The target was a DUF4926 domain-containing protein: MTLATCTGSKIACFEFMEDYHTTAITNQYITVITRDGIAWHVPVYDGDTYEVTDSDGNTAIFVV

The starting antibody Fv, with VH and VL each numbered sequentially: VH: EVQLVQSGAEVKKPGSSVKVSCKASGYTFTDYIISWVRQAPGQGLEWMGEIFPHDDDTYYAQKFQGRVTITADESTSTAYMELSSLRSEDTAVYYCARGKEKGQMIIGYWGQGTLVTVSS VL: NFMLTQPHSVSESPGKTVTISCTRSSGNIENYAVQWYQQRPGSAPTTVIYRWSNRASGVPDRFSGSIDSSSNSASLTISGLKTEDEADYYCQSLDIDILTLVFGGGTKLTVL

Folding the sequences together gives this model.
Amino acid sequence: MTLATCTGSKIACFEFMEDYHTTAITNQYITVITRDGIAWHVPVYDGDTYEVTDSDGNTAIFVV
Amino acid sequence: EVQLVQSGAEVKKPGSSVKVSCKASGYTFTDYIISWVRQAPGQGLEWMGEIFPHDDDTYYAQKFQGRVTITADESTSTAYMELSSLRSEDTAVYYCARGKEKGQMIIGYWGQGTLVTVSS
Amino acid sequence: NFMLTQPHSVSESPGKTVTISCTRSSGNIENYAVQWYQQRPGSAPTTVIYRWSNRASGVPDRFSGSIDSSSNSASLTISGLKTEDEADYYCQSLDIDILTLVFGGGTKLTVL
Repeated sequence: MTLATCTGSKIACFEFMEDYHTTAITNQYITVITRDGIAWHVPVYDGDTYEVTDSDGNTAIFVV
Repeated sequence: EVQLVQSGAEVKKPGSSVKVSCKASGYTFTDYIISWVRQAPGQGLEWMGEIFPHDDDTYYAQKFQGRVTITADESTSTAYMELSSLRSEDTAVYYCARGKEKGQMIIGYWGQGTLVTVSS
Repeated sequence: NFMLTQPHSVSESPGKTVTISCTRSSGNIENYAVQWYQQRPGSAPTTVIYRWSNRASGVPDRFSGSIDSSSNSASLTISGLKTEDEADYYCQSLDIDILTLVFGGGTKLTVL
């Protein structure tokens, strides 16, 4: 079981320095599962980080 | 405005295949998951699978594994669902649906549906 | 693996309040977000509630969602019923182990 660590977030369901289960890691994205059971496919931002931006413009960043 | 416009109704014979299209507009196609959900006459909703067009990765419900192929064409902003080896119980309305947020699996928007009738 | 169980049908008069239940067979409902969809006759579904209680854009505030941990169920409540609320309603959660969207069997709401 692989974990993704949130290294920054303004999206409410993701907290700084918290770990989240990931179910897939590709060279293009990871799938992050929130504590309330929601899956997000989070695209690679650069080689080591993954970044998602919601419809309000809030961003969350992850490392694996 | 987000729109998902699906191809027209189809009548198919058992054993054949169907490919339904879903043309997306009003947003960045590669940022959002497209799910496919079907509904047999008088029945409930059944999730078939999804594609994340960012890298064309797919997930299929176990029931459809081996019979369904979901694809995306970024150049036309169109997703496709192909179901093979059709049987009468595959008669249903097939919906495409887009995620509410970028990369999110929560459904936020639905296409109008495509009736596929399988009869001999 | 889990199931979401809904009553087959409910009915109520215009102006009244109805509640549609969605009972989860395993795992605590408070850990698995529930969505609700409305499907009017002859139409595509629309998303009305996400994450147990949040209304989707454009959904009237007479629609509300809640959970009850003791019965392991989610509920959709519609107050001030209108004839246009006559529809099928589906609850849904993600099966996180297999990344599959699981729907309840659906509830037909009749407004009499």

All structures and binding outcomes described here were predicted by computation, and none was measured in an assay.

The first design carried VL I96V, and predicted binding was stronger. In CDR-L3, both isoleucine and valine lay against target I33 and G37. The contacts did not explain the difference, although the shorter branched side chain may have fitted more easily. This became the working design.

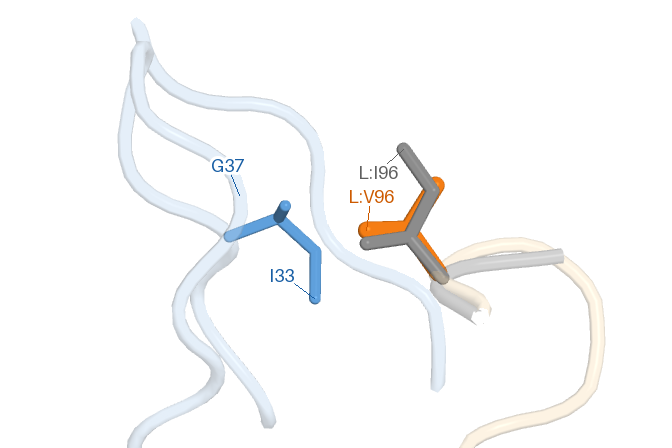
VL I96V beside target I33 and G37, with the old side chain in gray, the new one in orange and target residues in blue. The close-ups each come from a single predicted structure, whose polar contacts are dashed; some don't hold up in repeat predictions, and the text doesn't count them.

VL L94R caused a large predicted loss. The CDR-L3 leucine had rested on target I38 and A39, and with arginine the complex could not be modelled reliably. A long, charged side chain probably suited this nonpolar stretch of strand poorly. Leucine was retained.

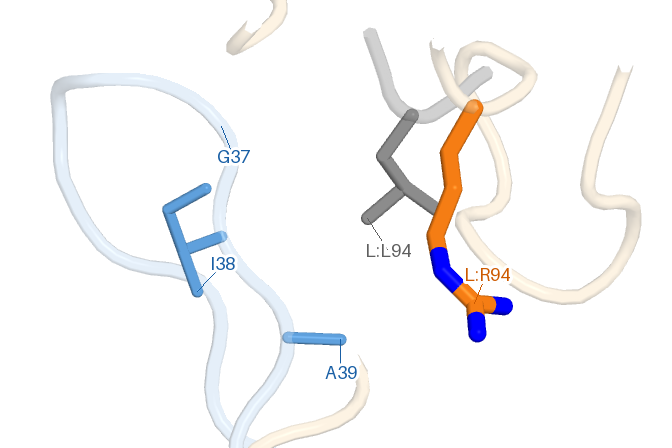
VL L94R with target G37, I38 and A39.

With VH Q104E, predicted affinity decreased. Glutamine and glutamate at this CDR-H3 position both lay against target W40, so the edit added a negative charge without changing the contact partner. The contacts left the loss unexplained, and the edit was dropped.

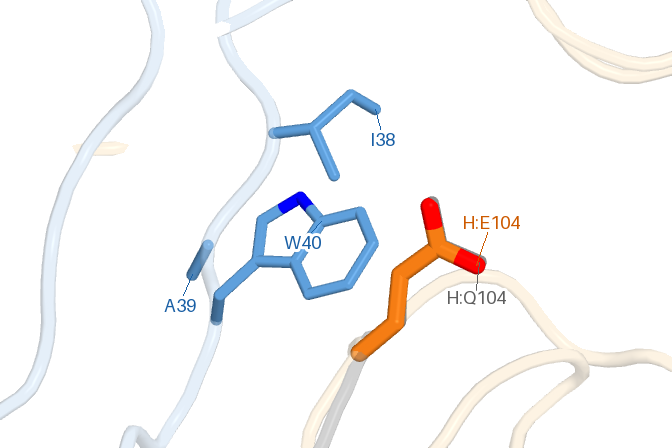
VH Q104E with target I38, A39 and W40.

The next design combined VH F52E and VH Y59V in CDR-H2, and the predicted effect was strongly negative. VH F52 had covered target Y29, H41 and P43, while VH Y59 had also met H41 in the starting complex. No dependable binding arrangement emerged for the variant. Removing two aromatic rings plausibly stripped packing from this patch, but neither edit could be blamed alone, and neither was kept.

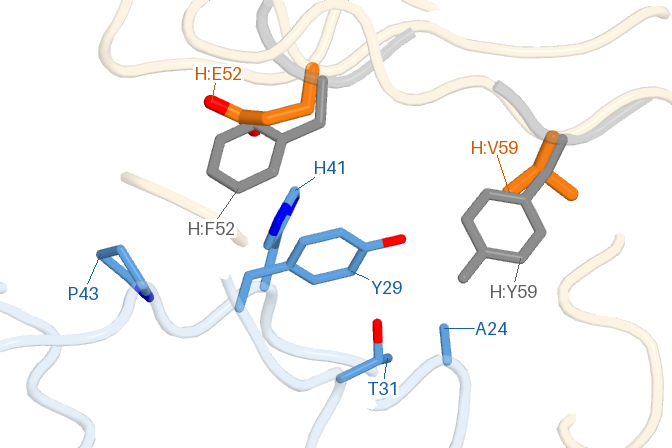
VH F52E and VH Y59V with target A24, Y29, T31, H41 and P43.

VH K102P and VH I106L, both in CDR-H3, together gave a predicted gain. The lysine had only grazed target W40, V52 and T53, whereas proline settled against target D54. Leucine preserved the isoleucine's contact with target I38. Elsewhere, packing was lost between VH H54 and target Q28, and between VH E101 and target D54. Proline may have steadied the loop by restricting its backbone, though its contribution could not be separated from the leucine's. Both edits entered the working design.

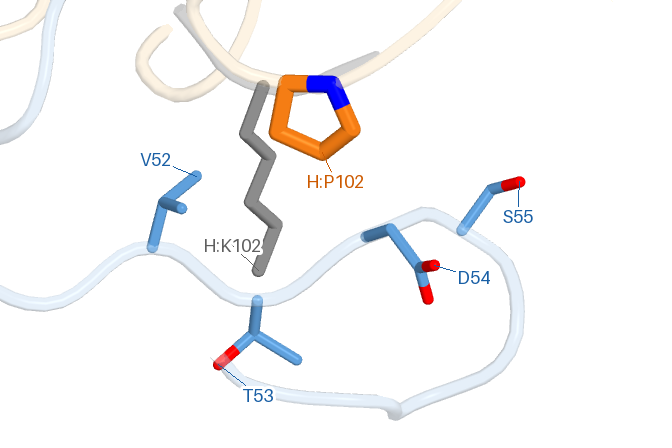
VH K102P with target V52, T53, D54 and S55.

Predicted affinity increased with VH Y59M. In the working design, this CDR-H2 tyrosine had no consistent contact with the target, while methionine lightly brushed target I25 and H41. A flexible nonpolar chain may have adapted to this surface better than a rigid ring, although such faint contacts were thin evidence. The edit was carried forward.

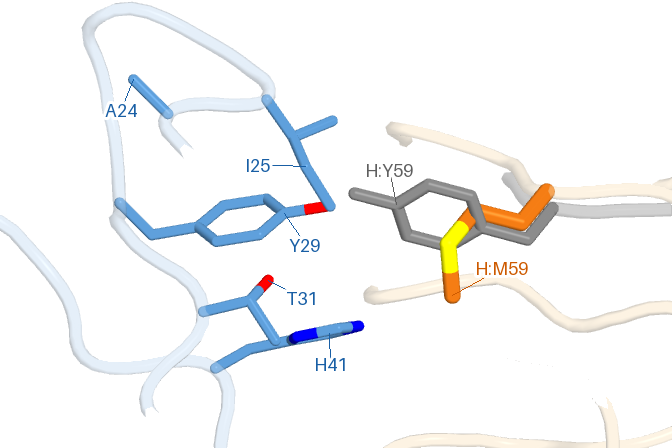
VH Y59M with target A24, I25, Y29, T31 and H41.

VH D57S, also in CDR-H2, had a positive predicted effect. Aspartate had lain against target T26 and Y29 and formed a hydrogen bond to Y29. Serine gave up T26 but kept both interactions with Y29, and VH M59 now sat more firmly against target I25. A small neutral hydroxyl apparently sufficed for the hydrogen bond and may have cost less to bury than a carboxylate. Serine joined the working design.

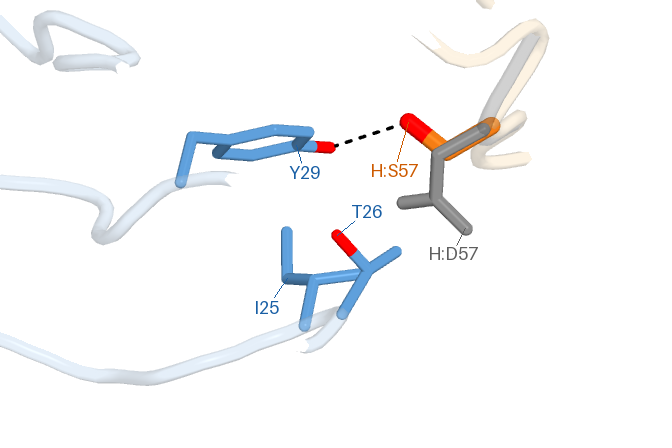
VH D57S with target I25, T26 and Y29.

Predicted binding was much weaker with VL A33Y. The CDR-L1 alanine had touched target I38, with its backbone hydrogen-bonded to that of target D36. The tyrosine variant could not be placed on the target with confidence, suggesting that the close backbone approach left no room for a ring. Alanine stayed.

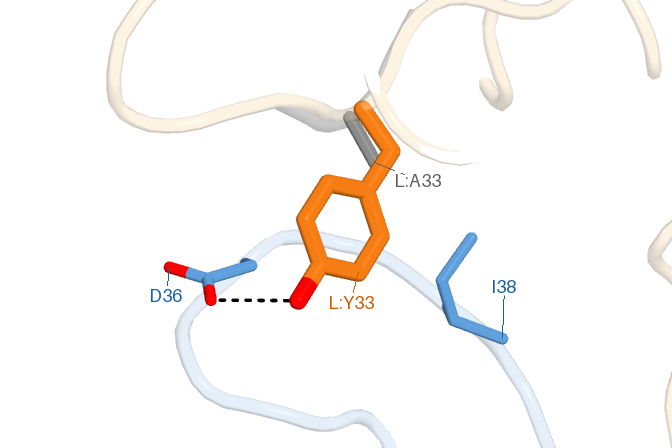
VL A33Y with target D36 and I38.

VH E101I sharply decreased predicted affinity. The CDR-H3 glutamate had rested on target W40 and formed hydrogen bonds to both the backbone and side chain of target S55, despite the nearby negative charge of target D54. Isoleucine yielded no reliable complex. Its side chain could not supply those bonds, which probably mattered more than any relief of repulsion. The edit was rejected.

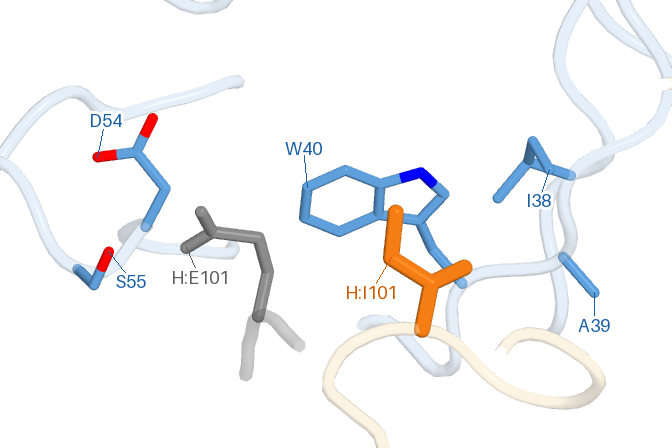
VH E101I, laid onto the earlier design's pose, with target I38, A39, W40, D54 and S55.

VH Q104E was then made in the updated working design, and predicted binding was essentially unchanged. Both side chains contacted target I38 and W40, and VL A33 gained packing against target D36. Given the earlier predicted loss from the same edit, its cost appeared to depend on the surrounding sequence. Glutamine was retained.

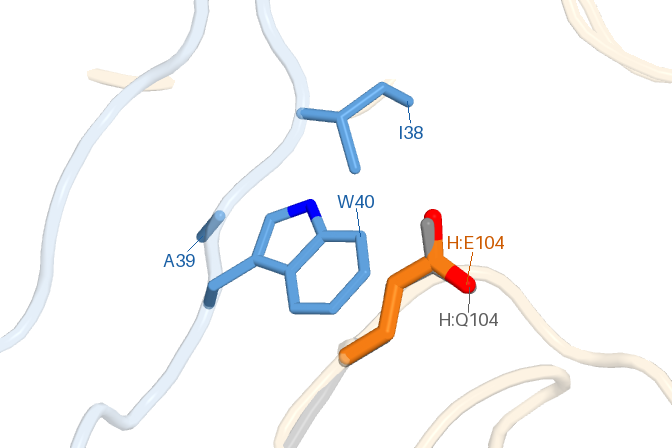
VH Q104E beside target I38, A39 and W40.

Pairing VH M59D with VH E101A produced a large predicted loss. Aspartate lost the methionine's contact with target I25 and only skimmed target H41. Alanine still met target W40 and removed the like charge near D54, but made neither hydrogen bond to target S55. This was consistent with a need for those bonds, although the lost nonpolar contact at VH 59 could also have contributed. Both edits were discarded.

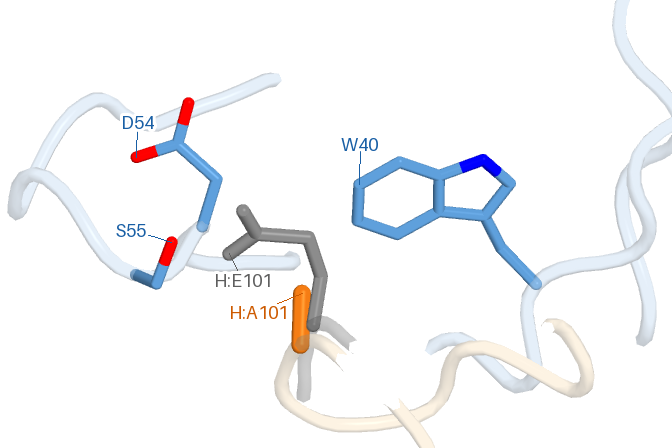
VH E101A with target W40, D54 and S55.

For VH F52S, the predicted effect was negative. Phenylalanine had spanned target Y29 and H41, whereas serine contacted only H41, adding a hydrogen bond to it. The neighbours also rearranged. VH D55 exchanged its hydrogen bond to target T26 and its packing against Q28 for a hydrogen bond to H41 and a backbone one with Q28. VH E50 lost its bond to target H41, and VH P102 reached target T53. The new contacts seemingly did not make up for the ring and the interactions lost with it, so phenylalanine remained.

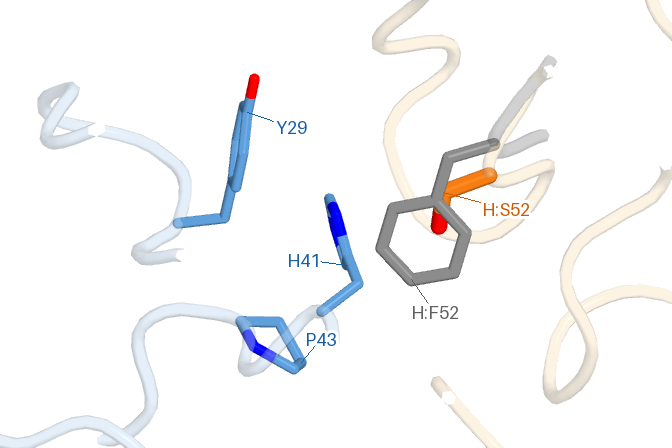
VH F52S with target Y29, H41 and P43.

VL R51D left predicted affinity about the same. The CDR-L2 arginine had formed a salt bridge with target D36 and leaned on target I38. Aspartate lost both interactions and placed a like charge near D36. The contacts did not account for this tolerance, though the salt bridge may have contributed little overall. The working design kept arginine.

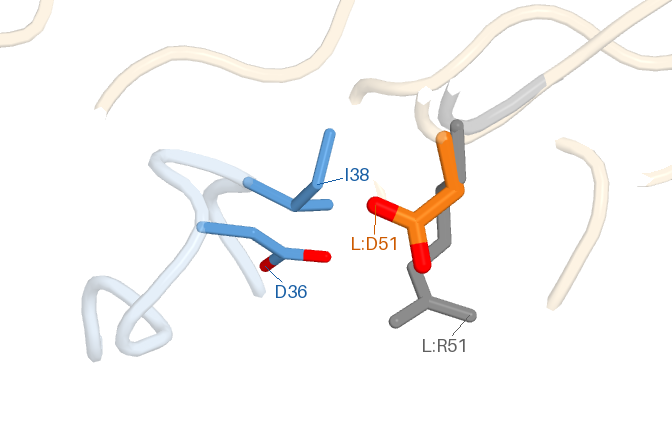
VL R51D with target D36 and I38.

A design with VH D55R and VL V96P showed much weaker predicted binding. In CDR-H2, arginine kept the aspartate's contact with target Q28 but lost its hydrogen bond to T26 and its contact with Y29. In CDR-L3, proline scarcely reached target I33, where valine had covered I33 and G37. VH M59 also parted from target I25, and VL L94 from target I38. Both loops appeared to have loosened, and the loss could not be assigned to one edit. Neither was adopted.

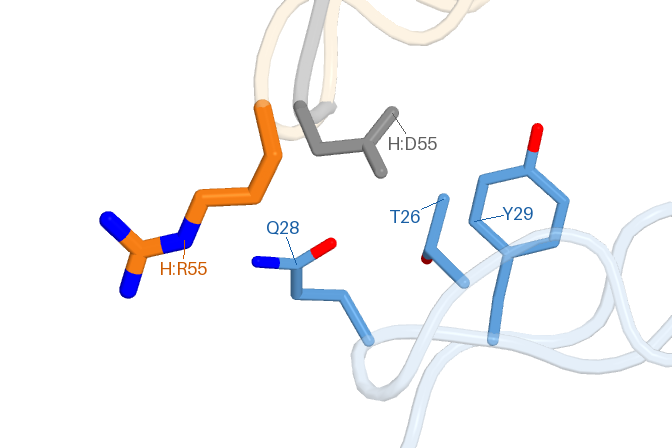
VH D55R with target T26, Q28 and Y29.

VH G103N combined with VL L94Y had a strongly negative predicted effect. In CDR-H3, asparagine kept the glycine's backbone pairing with target H41, added another hydrogen bond to that backbone and contacted target W40 and V52. Tyrosine, like leucine, lay on target I38 and A39, and VH P102 gained contact with target S55. In CDR-H2, however, VH E50 lost its hydrogen bond to target H41, VH F52 left target Y29 and VH H54 left target P43. Extra bulk from either edit may have displaced that loop, and both were set aside.

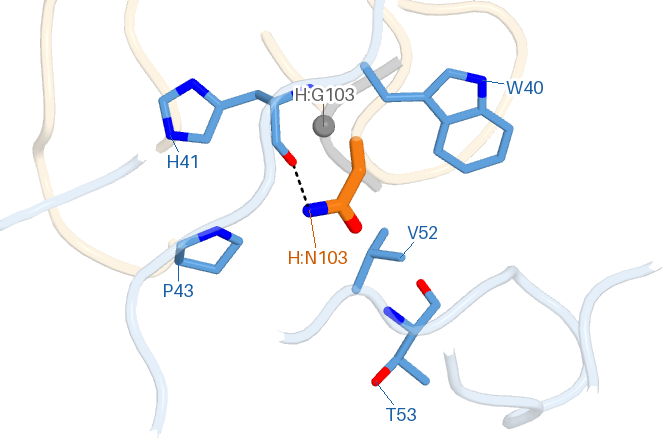
VH G103N with target W40, H41, P43, V52 and T53.

The best design overall carried VH D57S, Y59M, K102P and I106L together with VL I96V. Its predicted binding was much stronger than that of the starting design, and its interface was modelled with confidence.

Its sequence was: VH: EVQLVQSGAEVKKPGSSVKVSCKASGYTFTDYIISWVRQAPGQGLEWMGEIFPHDDSTMYAQKFQGRVTITADESTSTAYMELSSLRSEDTAVYYCARGKEPGQMLIGYWGQGTLVTVSS VL: NFMLTQPHSVSESPGKTVTISCTRSSGNIENYAVQWYQQRPGSAPTTVIYRWSNRASGVPDRFSGSIDSSSNSASLTISGLKTEDEADYYCQSLDVDILTLVFGGGTKLTVL

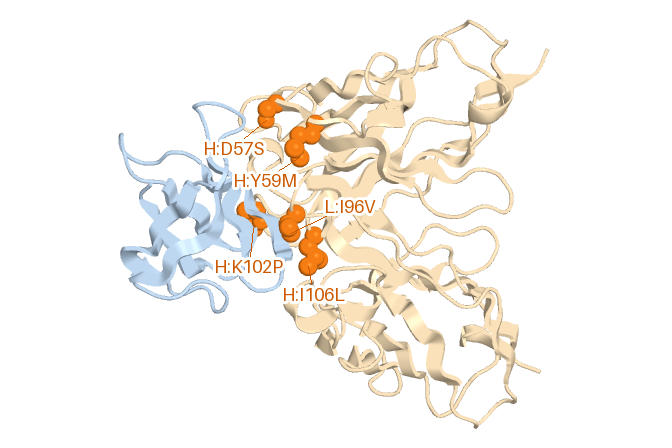
The whole final complex, with the target in pale blue, the binder in pale orange and side chains that differ from the start as orange spheres.

Overall, the predictions favored a binder that paired its backbone with the target's, through VH G103 to target H41, VH M105 to target A39 and VL A33 to target D36. Around these bonds, they favored an aromatic ring at VH 52 over target Y29 and H41, and a glutamate at VH 101 that could hydrogen-bond to target S55. Valine at VL 96 and methionine at VH 59 suited the nonpolar surfaces at target I33 and I25, and a small hydroxyl at VH 57 suited target Y29. VH P102 and L106 were supported only as a pair.

The predictions disfavored a bulky ring at VL 33, arginine at VL 94, and removal of the VH 52 ring or the VH 101 hydrogen bonds. The case for keeping VH G103 and D55 rested on combined edits, while the VL R51 salt bridge appeared dispensable. New hydrogen bonds brought no predicted gain in designs that also disturbed the CDR-H2 contacts around target Y29 and H41.